# Reading an Antibody Interface on a Myxococcia Zinc-Finger Protein

The target is a zinc-finger domain-containing protein from Myxococcia, possibly one domain of a longer chain. The binder is an antibody Fv. Residues are numbered sequentially along each chain.

Target sequence: MMRLRDEQVRSLLNASRETRDVEIDCDDFLSLMAEYAEVRAEGRAVPEGLEKACAHERLCASCREELAALVEIVSGARR

Starting design: VH: QVQLQESGAEVMKPGASVKISCKATGYTFTIFYTEWVKQRPGHGLEWIGEISPNNGKPYYNEKFKGKATFTADTSSNTAYMQLSSLTSEDSAVYYCARSYVVMDYWGQGTTLTVSS VL: DIELTQSPATLSVTPGDSVSLSCRASQSIDKYLHWYQQKSHESPRLLIKYASRLESGIPSRFSGSGSGTDFTLSINSVETEDFGMYFCQQSEQLPFTFGGGTKLEIK

This is the structural model for those sequences.
Amino acid sequence: MMRLRDEQVRSLLNASRETRDVEIDCDDFLSLMAEYAEVRAEGRAVPEGLEKACAHERLCASCREELAALVEIVSGARR
Amino acid sequence: QVQLQESGAEVMKPGASVKISCKATGYTFTIFYTEWVKQRPGHGLEWIGEISPNNGKPYYNEKFKGKATFTADTSSNTAYMQLSSLTSEDSAVYYCARSYVVMDYWGQGTTLTVSS
Amino acid sequence: DIELTQSPATLSVTPGDSVSLSCRASQSIDKYLHWYQQKSHESPRLLIKYASRLESGIPSRFSGSGSGTDFTLSINSVETEDFGMYFCQQSEQLPFTFGGGTKLEIK
Repeated sequence: MMRLRDEQVRSLLNASRETRDVEIDCDDFLSLMAEYAEVRAEGRAVPEGLEKACAHERLCASCREELAALVEIVSGARR
Repeated sequence: QVQLQESGAEVMKPGASVKISCKATGYTFTIFYTEWVKQRPGHGLEWIGEISPNNGKPYYNEKFKGKATFTADTSSNTAYMQLSSLTSEDSAVYYCARSYVVMDYWGQGTTLTVSS
Repeated sequence: DIELTQSPATLSVTPGDSVSLSCRASQSIDKYLHWYQQKSHESPRLLIKYASRLESGIPSRFSGSGSGTDFTLSINSVETEDFGMYFCQQSEQLPFTFGGGTKLEIK
């Protein structure tokens, strides 16, 4: 019987933890989007409470598109 | 006027490291991602990765993990890419670009030549 | 990684011709496909974003269409300034990827 080595177990646990820690779904992102858009539009550092929103926009094209549109409106930047 | 100005061409030996800079002007640096792209003749364009401007967190294409390291200095509106352990495969033109969700403005490119 | 296949690799045309360039994705990327032009010794220039939205400052002879896996860049009445390389790029998921390019050259 083959046993997983300690590093293999640690790697699997880290991967699972990282996924859980940084991923939120699109509905969760939507609930944060207004606040996050203001942070982005002002160019402020991301507060710790919004780190998962920052991570989500990287992983989800539709949410990133919606955020970009909202940031443009909030900032008054020409598209 | 939006502009990204990259540092000048580099000639390097195998095994060395190089740091390419990308200075942003004409826009609020901390709103946009800075993207990095590699171009070799015959290999087209390869996305190296990006750095988030407001939390400094990079994301690397897996192909370039361990090769590229991104940083940004918000006080000088400058993004940096360091390439380590250079080989002839690293000889290319390297672009920075700003991105909302698409790379709408590009730097002029930095030519890196790695030769013995 | 999402592979983008551009065809043809080279397209030889005379100014005034109308042409279409193809980009095919290995899986659906919805509308998250963008087109760039790169002339000799220049940086890439964004032409079309989100498959069909013309970037500000780009001539109206350029247009884009498609969704899912099949995308087309069209140039109506090619001008001499249009010769060069054309790349598609997807942003549906990380890592972002580019097509291999289509060279538009004078016949």

The starting design sits on target helices and the loop at Gly43 to Val46. Heavy-chain Glu35 and Glu50 form salt bridges with the target's arginines, Arg58 and Arg64 among them. Heavy-chain Tyr100 packs on the target's Ala68 and Val71, while light-chain Lys31 and Tyr32 meet its Glu65.

Structures and outcomes alike are computed, not measured: a model judges whether each edit strengthens, weakens or preserves binding. Each variant is compared with the reference, the best design so far, and its edits are carried forward only if predicted affinity rises.

## Heavy-chain asparagine 54 to glutamine

With asparagine 54 to glutamine in CDR-H2, predicted affinity falls sharply. Asn54 lies lightly against the target's loop, near Arg44, Ala45 and Val46. With Gln54 the model finds no dependable placement. Glutamine keeps the amide but is longer, so the loop may lack room for it.

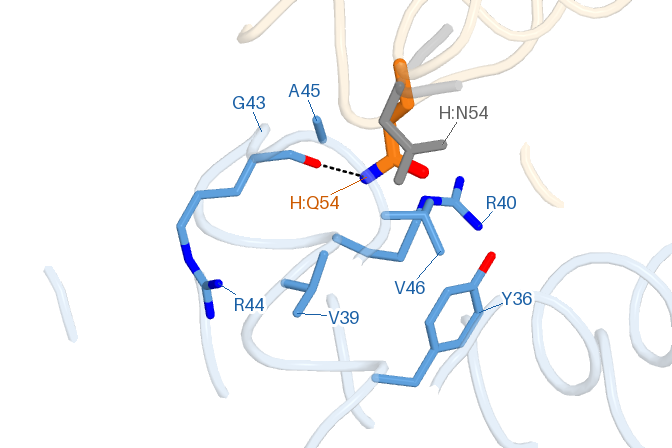
Heavy-chain asparagine 54 to glutamine near the target's Arg40, Arg44, Ala45 and Val46, with the old side chain gray, the new one orange and the target's residues blue. Each close-up shows one of several predicted models, with close polar atoms joined by dashes; some don't hold up in repeat predictions, and the text doesn't count them.

## Heavy-chain serine 99 to arginine

Serine 99 to arginine, in CDR-H3, also brings a sharp fall in predicted affinity. Ser99 only grazes the target's Arg64, and the variant has no reliable modelled pose. A likely reason is that a bulky positive side chain is poorly placed beside another arginine.

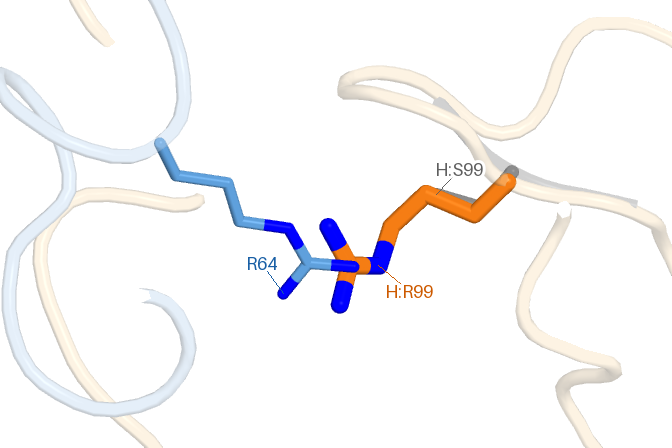
Heavy-chain serine 99 to arginine near the target's Arg64, with the variant laid onto the earlier design's pose.

## Heavy-chain threonine 30 to serine and tyrosine 33 to alanine, light-chain tyrosine 32 to lysine

Together, these three edits make predicted affinity drop steeply. In the reference, heavy-chain Thr30 hydrogen-bonds to the backbone of the target's Gly43, heavy-chain Tyr33 hydrogen-bonds to Glu57, and light-chain Tyr32 packs on Ala61, Ser62 and Glu65. The variant's pose is too uncertain to show what replaces them. Losing two aromatic rings may matter, but the edits cannot be separated.

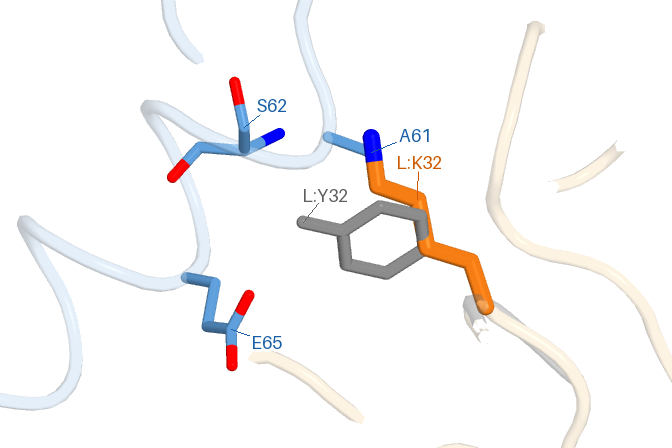
Light-chain tyrosine 32 to lysine near the target's Ala61, Ser62 and Glu65, with the variant laid onto the earlier design's pose.

## Heavy-chain serine 52 to phenylalanine

Predicted affinity rises with serine 52 to phenylalanine in CDR-H2, and this variant becomes the reference. Ser52 has only marginal contact with the target's Arg58; Phe52 packs on Arg40 and Cys54. Nearby, the heavy-chain Asn54 side chain gains a hydrogen bond to the backbone of Val46. The ring probably helps by offering more surface than serine can.

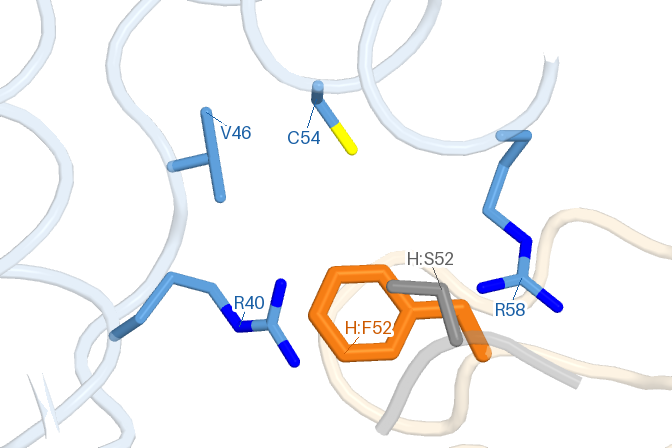
Heavy-chain serine 52 to phenylalanine near the target's Arg40, Val46, Cys54 and Arg58.

## Heavy-chain tyrosine 100 to isoleucine and valine 101 to tyrosine, light-chain tyrosine 32 to glutamine

For this trio, predicted affinity falls sharply. Heavy-chain Tyr100 packs on the target's Arg40, Leu67, Ala68 and Val71, Val101 packs on Arg64, and light-chain Tyr32 covers Ala61, Ser62 and Glu65. No trustworthy pose shows the new contacts. Two positions lose an aromatic ring, a plausible but unisolated cause.

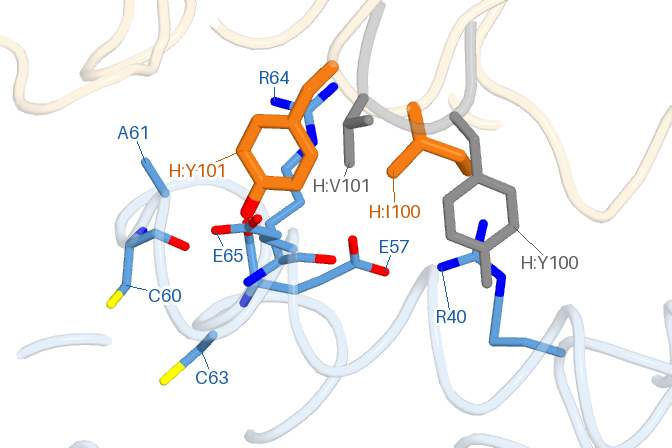
Heavy-chain tyrosine 100 to isoleucine and valine 101 to tyrosine near the target's Arg40, Arg64 and Glu65, with the variant laid onto the earlier design's pose.

## Heavy-chain tyrosine 33 to glutamate and valine 101 to glutamate, light-chain lysine 31 to arginine

Here predicted affinity falls. Heavy-chain Glu33 gains salt bridges with the target's Arg40 and Arg58, but it also sits near Glu57, whose like charge may offset the gain. Glu101 packs on Ala68 instead of Arg64. Light-chain Arg31 keeps the salt bridge with Glu65. Elsewhere, heavy-chain Asn54 loses its hydrogen bond to Val46, and Tyr100 its packing on Leu67.

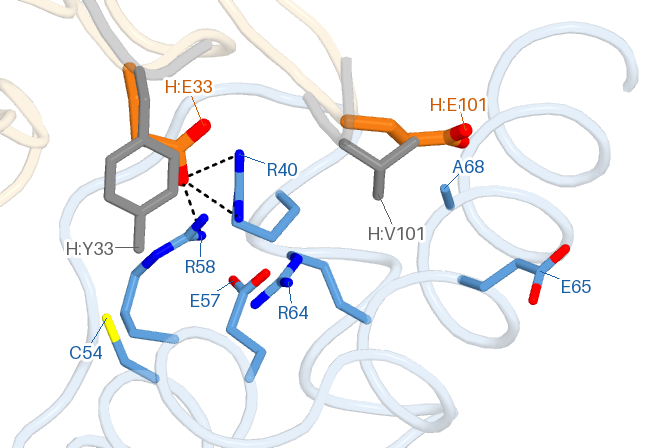
Heavy-chain tyrosine 33 to glutamate and valine 101 to glutamate near the target's Arg40, Glu57, Arg58, Arg64 and Ala68.

## Heavy-chain tyrosine 59 to phenylalanine, tyrosine 100 to phenylalanine and valine 101 to threonine

Predicted affinity rises by a large margin, and all three edits enter the reference. Phe100 keeps the packing on the target's Arg40, Leu67, Ala68 and Val71, and its backbone gains a hydrogen bond to Arg58. Thr101 still packs on Arg64, while residue 59 has no steady contact before or after. Phenylalanine's less polar ring may suit the greasy patch around Leu67 and Val71, though the trio's gain cannot be assigned to one edit.

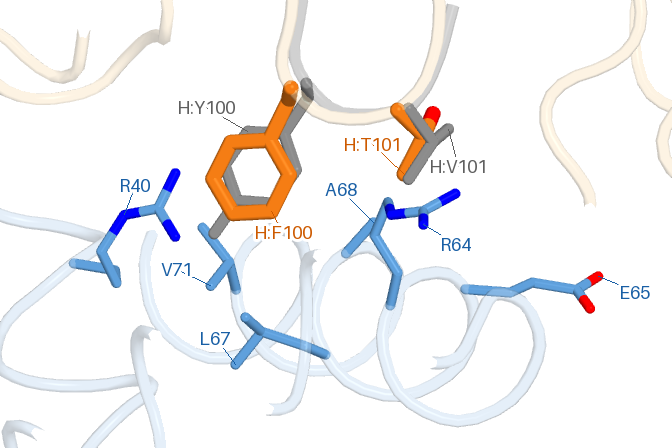
Heavy-chain tyrosine 100 to phenylalanine and valine 101 to threonine near the target's Arg40, Arg64, Leu67, Ala68 and Val71.

## Heavy-chain asparagine 55 to leucine, light-chain serine 91 to tyrosine and phenylalanine 96 to glutamine

Predicted affinity holds about level, so the reference stays. Heavy-chain Leu55 packs on the target's Glu51, and light-chain Tyr91 adds packing on Arg64 and a hydrogen bond to the backbone of Arg58. Light-chain Gln96 gives up a faint contact. Meanwhile heavy-chain Glu35 loses its salt bridge with Arg58, and Ile31 its packing on Glu42. Gains and losses may roughly cancel.

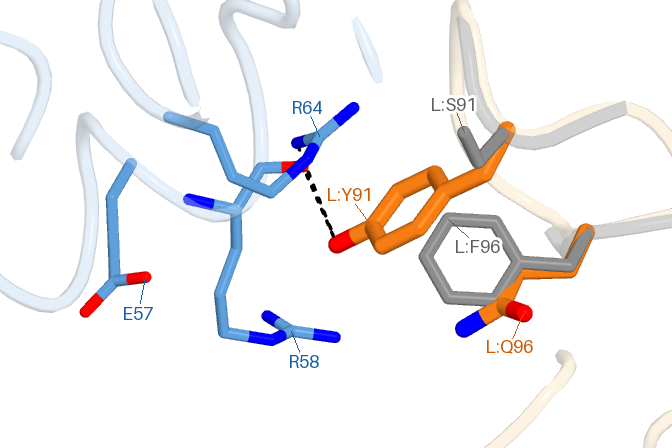
Light-chain serine 91 to tyrosine and phenylalanine 96 to glutamine near the target's Glu57, Arg58 and Arg64, with the old binder laid onto the new pose.

## Heavy-chain phenylalanine 100 to tyrosine, light-chain lysine 31 to arginine and serine 91 to aspartate

With these edits predicted affinity falls. Heavy-chain Tyr100 keeps its packing on the target's Arg40 and Val71 but loses Leu67, Ala68 and the backbone hydrogen bond to Arg58. Light-chain Arg31 still bridges to Glu65, and the Asp91 backbone still bonds to Arg64. The clearest loss is at position 100, where the added hydroxyl may be unwelcome, but the variant does not isolate it.

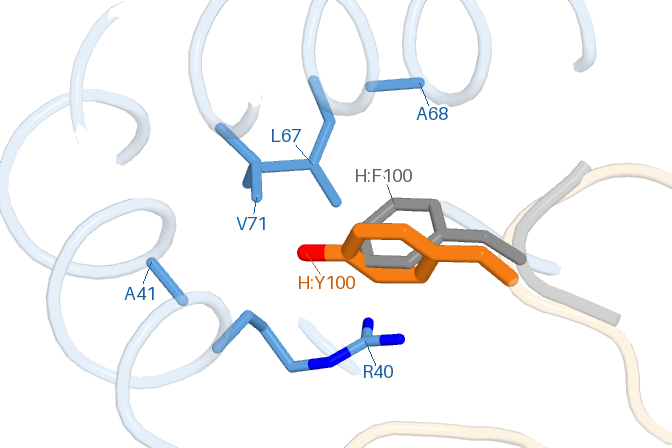
Heavy-chain phenylalanine 100 to tyrosine near the target's Arg40, Ala41, Leu67, Ala68 and Val71.

## Heavy-chain phenylalanine 52 to tryptophan

Phenylalanine 52 to tryptophan, tested alone, lowers predicted affinity. Trp52 keeps the packing on the target's Arg40 and Cys54 and adds Val46. Around it, however, heavy-chain Glu35 loses its salt bridge with Arg58, Asn54 its hydrogen bond to Val46, and Ile31 its packing on Glu42. The larger ring perhaps disturbs its neighbors.

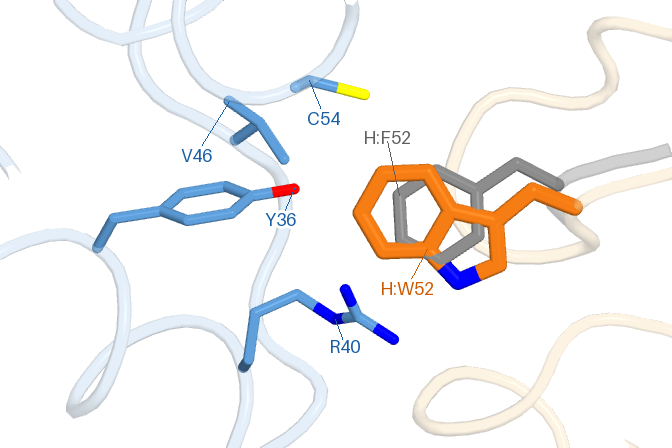
Heavy-chain phenylalanine 52 to tryptophan near the target's Tyr36, Arg40, Val46 and Cys54.

## Heavy-chain tyrosine 33 to threonine and glutamate 35 to aspartate, light-chain lysine 31 to arginine

This combination brings a fall in predicted affinity. Heavy-chain Tyr33 hydrogen-bonds to the target's Glu57 and packs on Arg58; Thr33 has no steady contact. Asp35 likewise loses Glu35's salt bridge with Arg58, perhaps because its side chain is shorter. Light-chain Arg31 again keeps its bridge to Glu65.

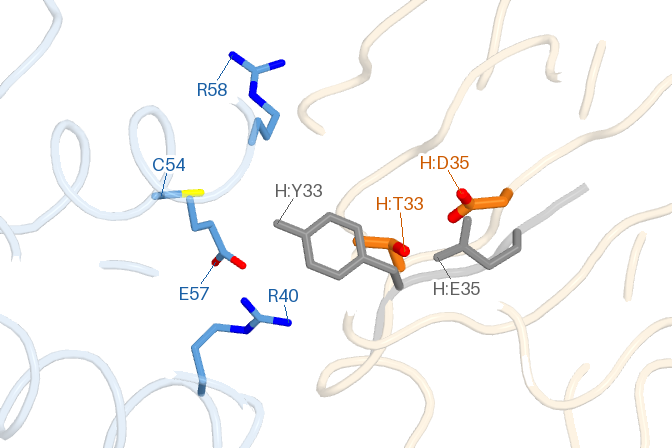
Heavy-chain tyrosine 33 to threonine and glutamate 35 to aspartate near the target's Arg40, Cys54, Glu57 and Arg58.

## Heavy-chain tyrosine 33 to phenylalanine and phenylalanine 52 to valine, light-chain leucine 94 to arginine

Predicted affinity falls sharply for this set, and the modelled pose is unreliable. At stake are heavy-chain Tyr33's hydrogen bond to the target's Glu57, Phe52's packing on Arg40 and Cys54, and light-chain Leu94's packing on Arg58. Placing an arginine by Arg58 may add repulsion, though no single edit can be blamed.

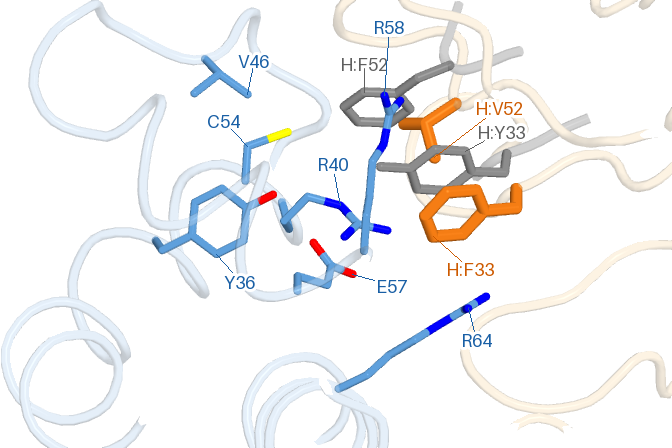
Heavy-chain tyrosine 33 to phenylalanine and phenylalanine 52 to valine near the target's Arg40, Val46, Cys54, Glu57 and Arg58.

## Heavy-chain phenylalanine 52 to valine

On its own, phenylalanine 52 to valine still lowers predicted affinity. Val52 makes only faint contact with the target's Arg40 and Arg58, and the packing on Cys54 is gone. Heavy-chain Glu35 trades its salt bridge with Arg58 for one with Arg64, and Asn54 loses its bond to Val46. Valine is probably too small to replace the ring.

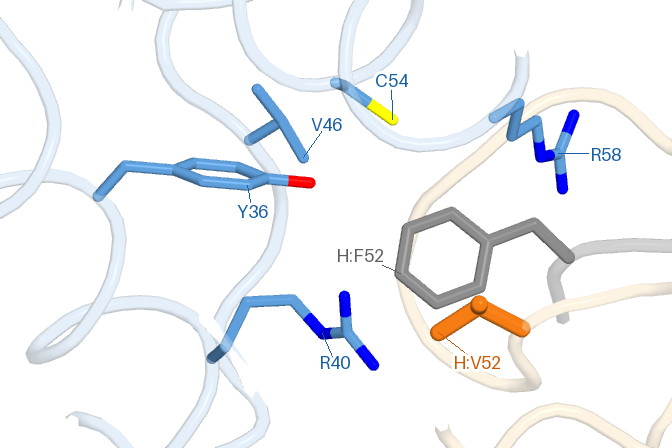
Heavy-chain phenylalanine 52 to valine near the target's Tyr36, Arg40, Val46, Cys54 and Arg58.

## Heavy-chain asparagine 54 to lysine

Asparagine 54 to lysine causes a sharp drop in predicted affinity. The Asn54 side chain hydrogen-bonds to the backbone of the target's Arg44 and Val46; Lys54 packs on Arg44 and Ala45 without those bonds. Its positive charge beside Arg44 is a likely handicap.

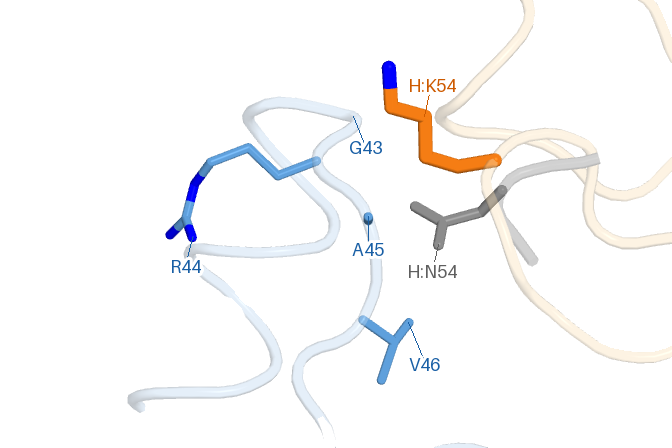
Heavy-chain asparagine 54 to lysine near the target's Gly43, Arg44, Ala45 and Val46.

## Heavy-chain asparagine 54 to isoleucine and phenylalanine 100 to tyrosine, light-chain phenylalanine 96 to tyrosine

Again predicted affinity falls sharply. Heavy-chain Ile54 packs on the target's Gly43, Arg44 and Ala45 but, lacking a polar group, cannot replace asparagine's side-chain hydrogen bonds. Tyr100 keeps its packing and gains a hydrogen bond to Arg40, yet loses the backbone bond to Arg58. Light-chain residue 96 stays marginal. The edits' shares remain unknown.

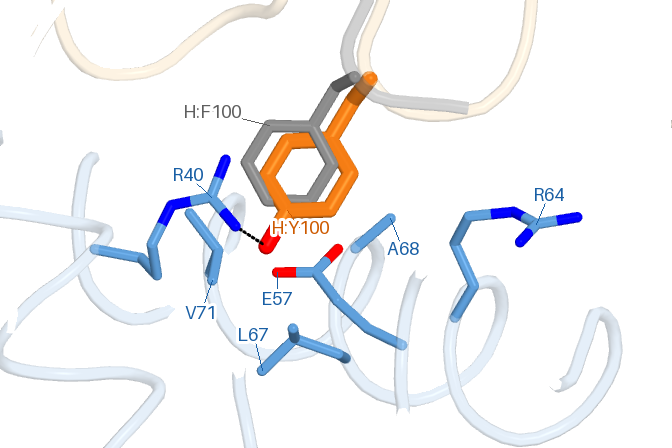
Heavy-chain phenylalanine 100 to tyrosine near the target's Arg40, Arg64, Leu67, Ala68 and Val71.

## Heavy-chain tyrosine 33 to arginine and phenylalanine 52 to alanine, light-chain tyrosine 32 to aspartate

The trio lowers predicted affinity. Heavy-chain Arg33 forms a salt bridge with the target's Glu57 but crowds Arg40 and Arg58 with like charge. Ala52 has no steady contact. Light-chain Asp32 gives up tyrosine's packing and sits near Glu65, another like-charge pairing. Repulsion and lost packing probably both contribute.

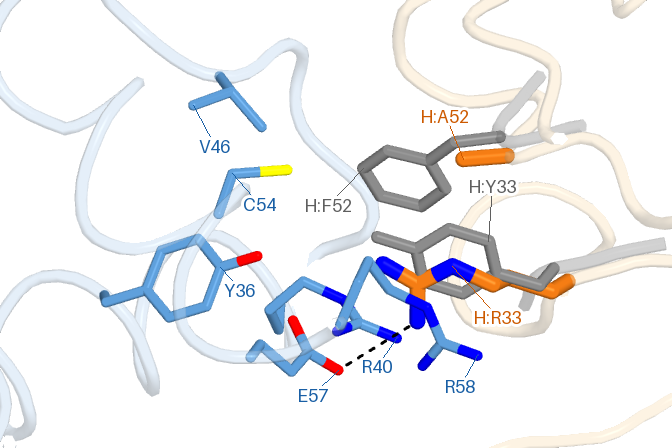
Heavy-chain tyrosine 33 to arginine and phenylalanine 52 to alanine near the target's Arg40, Cys54, Glu57 and Arg58.

## Heavy-chain glutamate 50 to lysine, light-chain tyrosine 32 to proline and tyrosine 50 to valine

Predicted affinity falls sharply, without a dependable pose. Heavy-chain Glu50 forms a salt bridge with the target's Arg58, which lysine's positive charge would oppose. Light-chain Tyr32 and Tyr50 both pack on Glu65, and both lose their rings here. The individual effects stay unresolved.

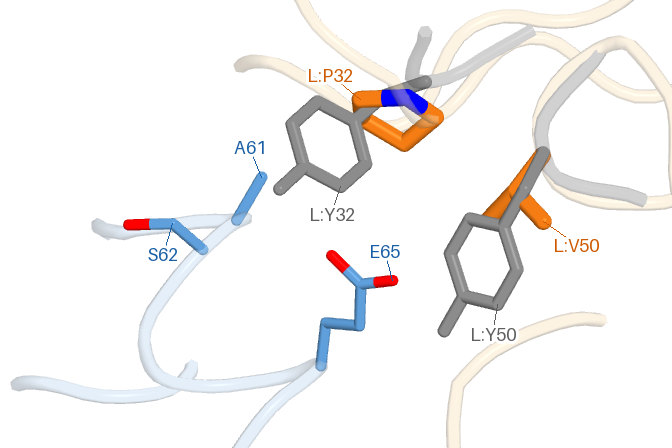
Light-chain tyrosine 32 to proline and tyrosine 50 to valine near the target's Ala61, Ser62 and Glu65, with the variant laid onto the earlier design's pose.

## The best design

The best design is the reference carrying heavy-chain Phe52, Phe59, Phe100 and Thr101. Its predicted affinity is far above the starting design's, and its interface is modelled with confidence.

Final design: VH: QVQLQESGAEVMKPGASVKISCKATGYTFTIFYTEWVKQRPGHGLEWIGEIFPNNGKPFYNEKFKGKATFTADTSSNTAYMQLSSLTSEDSAVYYCARSFTVMDYWGQGTTLTVSS VL: DIELTQSPATLSVTPGDSVSLSCRASQSIDKYLHWYQQKSHESPRLLIKYASRLESGIPSRFSGSGSGTDFTLSINSVETEDFGMYFCQQSEQLPFTFGGGTKLEIK

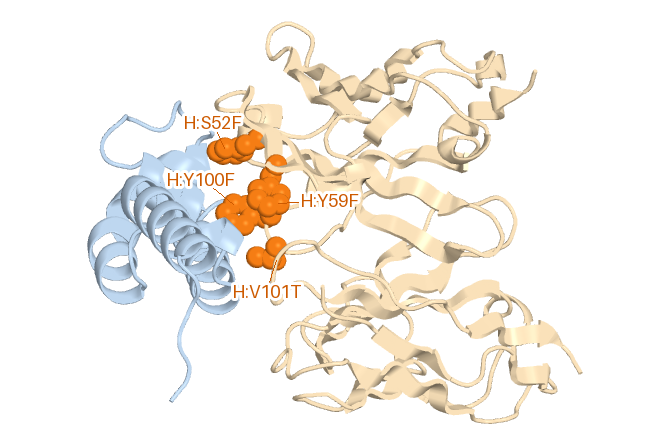
The whole final complex, with the target pale blue, the binder pale orange and the side chains that differ from the start shown as orange spheres.

## What this target wants from a binder

The firmest lessons come from edits tested alone. At heavy-chain 52, the predictions favor phenylalanine over serine, valine and tryptophan: a ring, but not the largest one. At heavy-chain 54 they favor asparagine, a short side chain that can hydrogen-bond to the target's loop backbone; glutamine and lysine both fare far worse. At heavy-chain 99, small serine is favored over arginine.

Other lessons are tentative because edits came together. Heavy-chain 100 seems to want a phenylalanine against Arg40, Leu67, Ala68 and Val71. Tyrosine looks best kept at heavy-chain 33 and light-chain 32, since every group replacing either one loses predicted affinity. Heavy-chain Glu35 and Glu50 suit the arginine-rich surface, and light-chain Lys31 suits Glu65; arginine there keeps the salt bridge but never appears in a improved variant.

Above all, the predictions advise against placing positive charge beside the target's arginines or negative charge beside Glu57 and Glu65, and against counting a new contact as a gain before checking what its neighbors lose.